# Editing a minibinder against ribosomal RNA small subunit methyltransferase G

The target was bacterial ribosomal RNA small subunit methyltransferase G.

Target sequence: MQTIEKELEKGLQQLGLSVSPEPLLNYLMLLQKWNKAYNLTAIRDLPAMLSKHLLDSLAISPWLQGPRLIDVGTGAGLPGIPLAIAHPHLQVSLLDSNGKKIRFLQEVKRQLDLSNIEIIESRVENYKPATGFDTVISRAFSDLSQMISWTKHLLASGGIWLAMKGRYPEIELSTIDQGYKVIPYSVPGLDGERCCIIIANTSKE

Starting minibinder: MLTKEEKKKISKRLARENYKINRIALKAKNAATASGDPELAERLRKLMEELEKIADAIMNLIAWVGSQ

All structures and effects described here were computed, not measured, with each outcome resting on a score for the predicted interface.

## Tyr19Trp

Tyr19, in the binder's first helix, packed against target Tyr168, Val182, Pro184 and Cys195 and hydrogen-bonded to Glu193. Replacing it with tryptophan was predicted to weaken binding. The larger ring kept the packing but lost the hydrogen bond, suggesting that the tyrosine hydroxyl mattered.

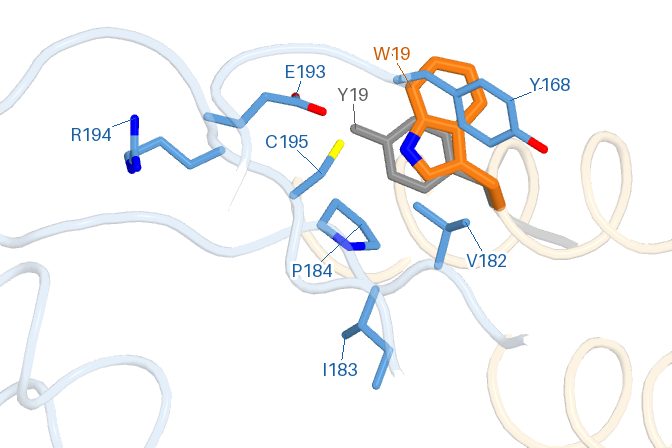
Tyr19Trp near target Tyr168, Pro184 and Glu193, with the old side chain gray, the new one orange and target residues blue. These views use one predicted model apiece and draw its polar contacts as dashes; only those that persist from model to model count as bonds in the text.

## Leu26Thr

Further along that helix, Leu26 rested on target Pro184 and Tyr185. With threonine, predicted affinity was much lower. No reliable binding pose emerged, perhaps because the short, polar side chain could not cover this nonpolar patch.

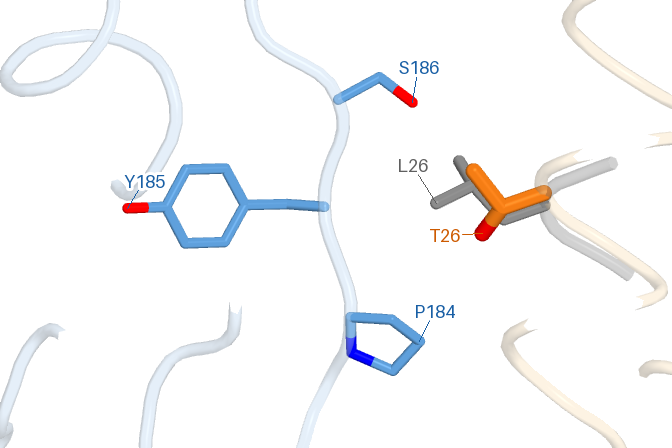
Leu26Thr beside target Pro184, Tyr185 and Ser186.

## Leu26Phe

Phenylalanine next replaced the leucine lying on target Pro184 and Tyr185. This was predicted to destabilize the complex greatly. The ring touched both residues and also Ser186, which lost its hydrogen bond to binder Asn30. Hydrophobicity apparently had to come with a suitable size and shape.

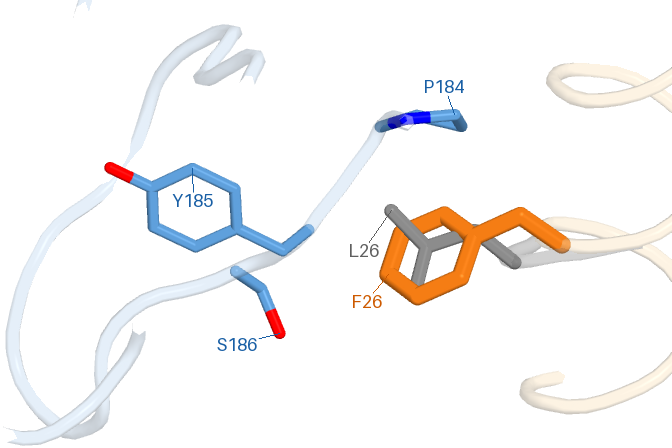
Leu26Phe beside target Pro184, Tyr185 and Ser186.

## Leu26Asp

Aspartate placed a negative charge where leucine had covered target Pro184 and Tyr185. The variant was far inferior by the score. Asp26 hydrogen-bonded to target Ser186, which seemingly could not compensate for the loss of both packing contacts.

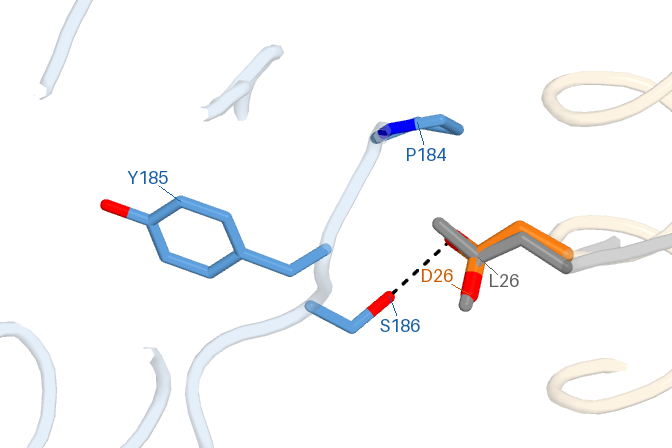
Leu26Asp beside target Pro184, Tyr185 and Ser186.

## Asn18Lys/Arg23Phe/Leu26Phe

In the first helix, Asn18 grazed target Lys181 and Val182, Arg23 lay against Pro184 and Glu193, and Leu26 covered Pro184 and Tyr185. Together the edits were predicted to weaken binding sharply, and the binder could not be placed with confidence. Leu26Phe had been damaging alone, so the effects of the other two remained unknown.

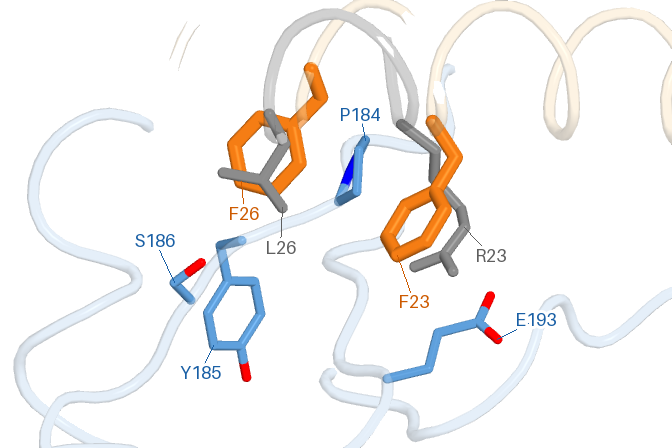
Leu26Phe and Arg23Phe near target Pro184, Tyr185 and Glu193.

## Arg16Leu/Arg23Leu/Asn30Ser

Binder Arg16 packed on target Tyr168 and formed a salt bridge with Glu170, Arg23 touched Pro184 and Glu193, and Asn30 hydrogen-bonded to Ser186. Changing all three left predicted affinity about the same, and the starting design remained the parent sequence. Leu16 kept its packing and backbone hydrogen bond with target Tyr168, Leu23 kept Pro184, and Ser30 only brushed Ser186. Binder Tyr19 lost its contacts with Glu193 and Cys195. The contacts did not explain why these losses cost so little.

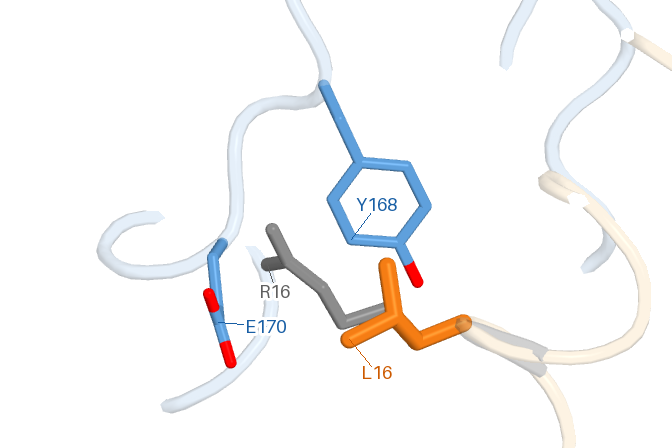
Arg16Leu beside target Tyr168 and Glu170.

## Lys12Ser/Ala15Ser/Asn22Met

Lys12, in the first helix, packed on target Ser174 and Tyr180 and hydrogen-bonded to the Ile176 backbone. Binder Ala15 touched Tyr180, and Asn22 touched Pro184. The combination was predicted to strengthen binding and became the parent sequence.

Ser12 made little contact, while binder Lys8 gained hydrogen bonds to the target backbone at Ser174 and Ile176. Ser15 stayed on Tyr180 and hydrogen-bonded to Tyr168. Met22 lay on Pro184, plausibly suiting its nonpolar ring better than asparagine had, although this trial could not credit any single edit.

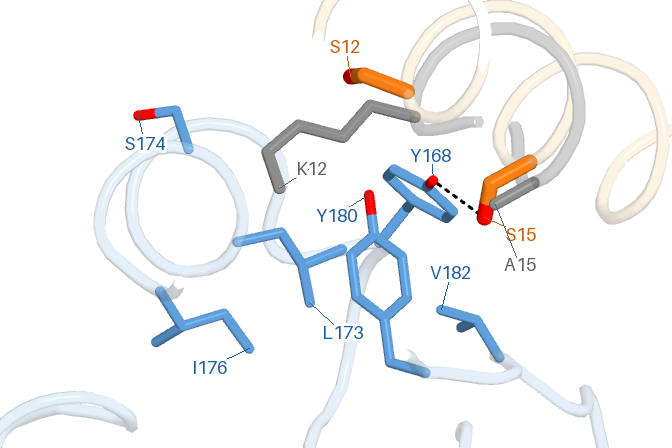
Lys12Ser and Ala15Ser near target Tyr168, Ser174, Ile176 and Tyr180.

## Met22Gln/Arg23Lys/Met59Phe

Binder Met22 and Arg23 both touched target Pro184, with Arg23 now also salt-bridged to Glu193. Met59, in the second helix, packed on target Lys181. The edited design was comparable by the score and was not kept. Gln22 added a hydrogen bond to the target Val182 backbone, Lys23 preserved the salt bridge, and Phe59 stayed on Lys181. The replacements seemed to do much the same work.

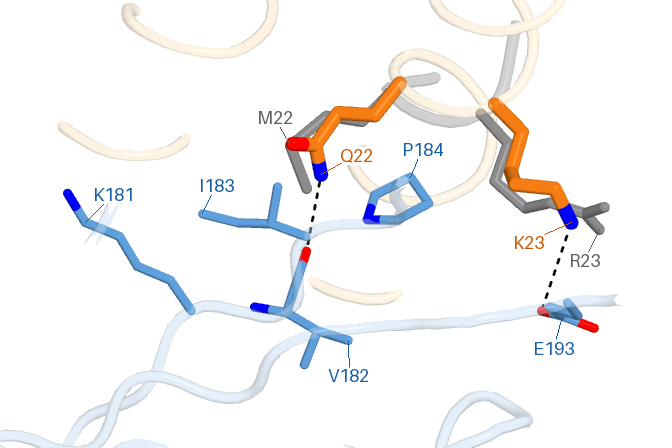
Met22Gln and Arg23Lys near target Val182, Pro184 and Glu193.

## Tyr19Leu

Leucine replaced the binder tyrosine that spanned target Tyr168, Val182, Pro184, Cys195 and Glu193. Predicted affinity fell steeply. The binder adopted a different pose, with Leu19 against the target's Asn26 and Leu30. Without the ring and its hydroxyl, the helix had probably lost an anchor.

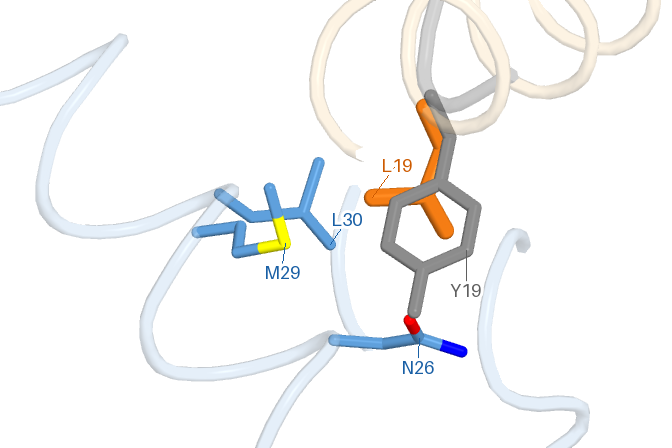
Tyr19Leu near target Asn26, Met29 and Leu30, with the old binder laid onto the new pose.

## Leu26Lys

Lysine brought a positive charge to the binder position covering target Pro184 and Tyr185. The edit was predicted to destabilize the complex severely. Lys26 scarcely reached Pro184, again suggesting that this patch required a closely fitting nonpolar group.

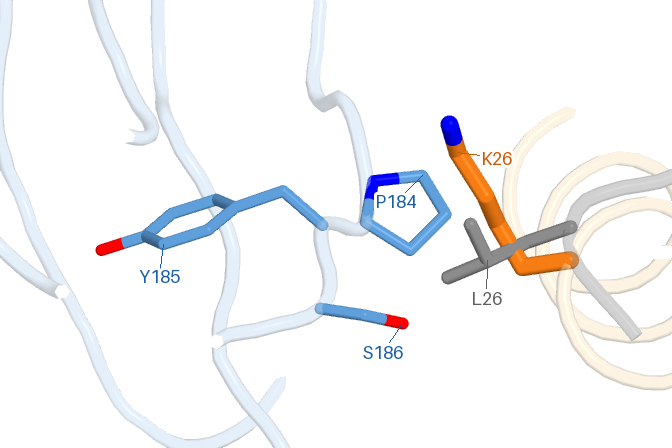
Leu26Lys beside target Pro184, Tyr185 and Ser186.

## Ser15Ala

Binder Ser15, which hydrogen-bonded to target Tyr168 and packed on Tyr180, was returned to alanine. Predicted affinity was much higher, and this design became the parent sequence.

Ala15 only grazed the two tyrosines, and binder Lys8 lost its hydrogen bonds to the target backbone. The second helix, however, gained contacts: Glu52 hydrogen-bonded to target Trp63 and packed on Ile183, and Ala55 met Lys181. A small nonpolar residue may have let both helices settle more favorably. The earlier gain therefore probably came from Lys12Ser, Asn22Met or both.

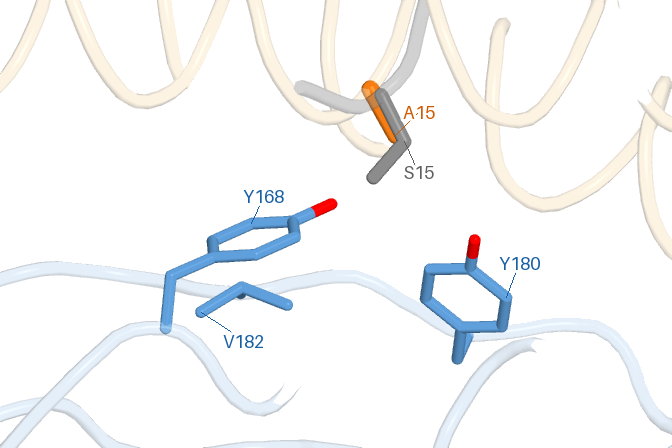
Ser15Ala near target Tyr168, Tyr180 and Val182.

## Ile62Leu

Ile62, in the second helix, packed on target Gly179 and Tyr180. Leucine made no appreciable difference to predicted affinity and was not adopted. It retained only Tyr180, while binder Lys8 and Ser12 gained hydrogen bonds to the target, changes that may have offset each other.

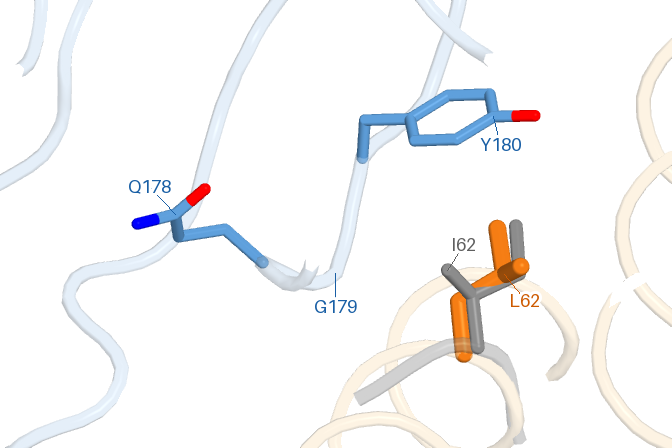
Ile62Leu beside target Gly179 and Tyr180.

## Arg23Met

Methionine removed the charge of binder Arg23, which packed on target Pro184 and formed a salt bridge with Glu193. Binding was predicted to be essentially unchanged, so arginine stayed. Met23 packed on both residues, implying that the salt bridge contributed little.

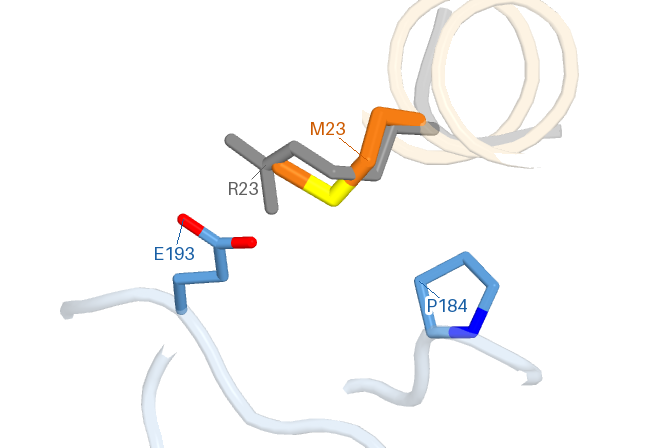
Arg23Met beside target Pro184 and Glu193.

## Arg23Trp

The same arginine, lying across target Pro184 and Glu193, was exchanged for tryptophan. The score again hardly moved, and the parent sequence stood. Trp23 touched both residues, suggesting room here for quite different shapes.

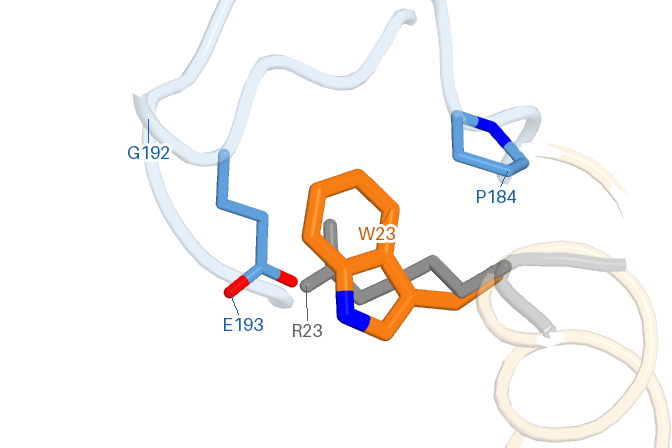
Arg23Trp near target Pro184, Gly192 and Glu193.

## Ala15Asn

Asparagine replaced binder Ala15, which lightly touched target Tyr168 and Tyr180. This was predicted to weaken binding greatly. Asn15 packed on Tyr180, but binder Met22 and Glu52 lost target Ile183, and Glu52 also lost Trp63. Like serine, a larger and more polar residue appeared to disturb the seating of the second helix.

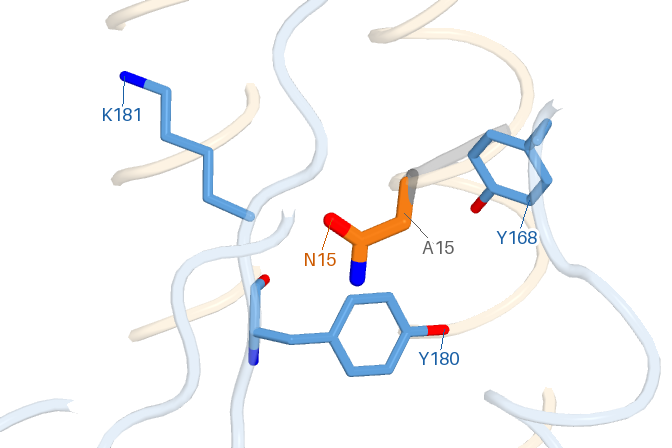
Ala15Asn near target Tyr168, Tyr180 and Lys181.

## Arg16Tyr/Arg23Gln/Glu52Tyr

Binder Arg16 and Arg23 formed salt bridges with target Glu170 and Glu193, respectively, while Glu52 contacted Trp63 and Ile183. The triple variant was markedly inferior by the score. Tyr16 kept only Tyr168, Gln23 hydrogen-bonded to Glu193, and Tyr52 found no stable partner. Binder Ala55 and Asp56 also lost target Lys181. A loosened second helix may have been responsible, but no one edit could be blamed.

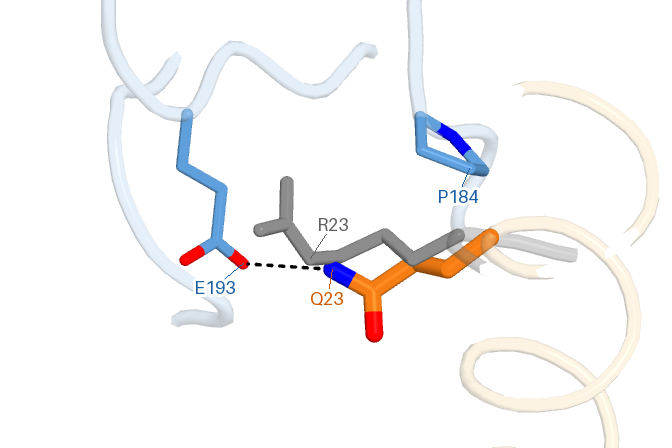
Arg23Gln beside target Pro184 and Glu193.

## Asn30Asp/Glu52Tyr/Met59Phe

Binder Asn30 hydrogen-bonded to target Ser186, Glu52 met Trp63 and Ile183, and Met59 now spanned Gly179 to Lys181 and Ile198 to Ala200. The edits were predicted to leave the complex about equally stable and were not retained. Asp30 kept the hydrogen bond, Tyr52 packed on Trp63 and Ile183, and Phe59 covered a somewhat smaller patch. Tyrosine at 52 thus seemed tolerable in this combination.

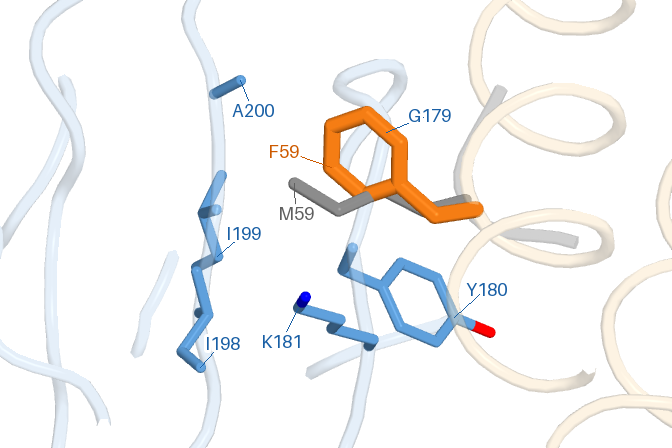
Met59Phe near target Tyr180, Lys181, Ile198 and Ala200.

## Ser12Asn/Arg16Lys/Leu26Phe

Binder Ser12 grazed target Tyr168 and Tyr180, Arg16 engaged Tyr168 and Glu170, and Leu26 covered Pro184 and Tyr185. With all three edited, predicted affinity was far lower. Asn12 hydrogen-bonded to target Tyr180 and Lys204, and Lys16 preserved the arginine's contacts. Phe26 left Pro184, however, and binder Asn30 and Glu52 lost their target partners. Given its earlier effect alone, Leu26Phe was the likeliest cause.

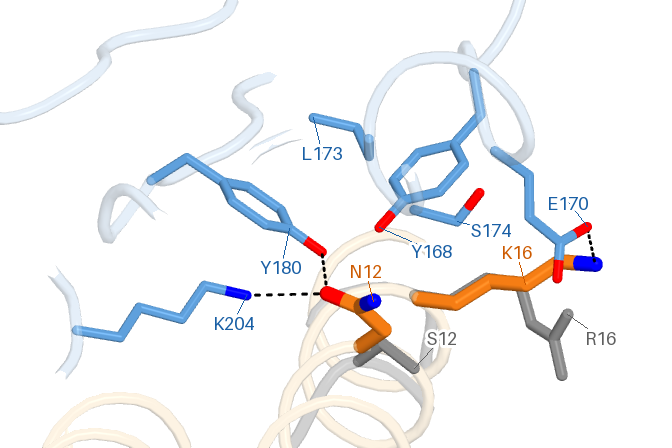
Arg16Lys and Ser12Asn near target Tyr168, Glu170, Tyr180 and Lys204.

## The final design and the target's preferences

The best design carried Lys12Ser/Asn22Met, with alanine restored at 15. It was far superior to the start by the score, and its interface was confidently predicted.

Final sequence: MLTKEEKKKISSRLARENYKIMRIALKAKNAATASGDPELAERLRKLMEELEKIADAIMNLIAWVGSQ

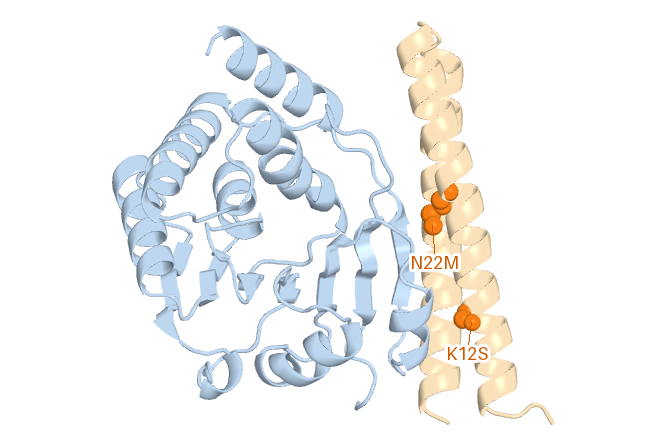
The final complex, with the target pale blue, the binder pale orange and side chains differing from the start as orange spheres.

The predictions favored three first-helix residues most clearly. Tyr19 supplied a ring for the surface around target Tyr168, Val182 and Pro184, and a hydroxyl for Glu193. Leu26 supplied a medium-sized aliphatic group for Pro184 and Tyr185. Position 15 was best as small, nonpolar alanine. Ser12 and Met22 were favored as a pair, although neither was tested alone.

Along the second helix, the modelled interface used hydrophobic residues at 59 and 62 against target Gly179 and Tyr180, Asp56 against Lys181, and Glu52 against Trp63 and Ile183. Binder position 23 accepted charged, aliphatic or aromatic side chains, while 16 and 30 tolerated some replacements in combination.

The predictions argued against polar residues at 15, tryptophan or leucine at 19, and polar, charged or aromatic residues at 26, even where these added a hydrogen bond.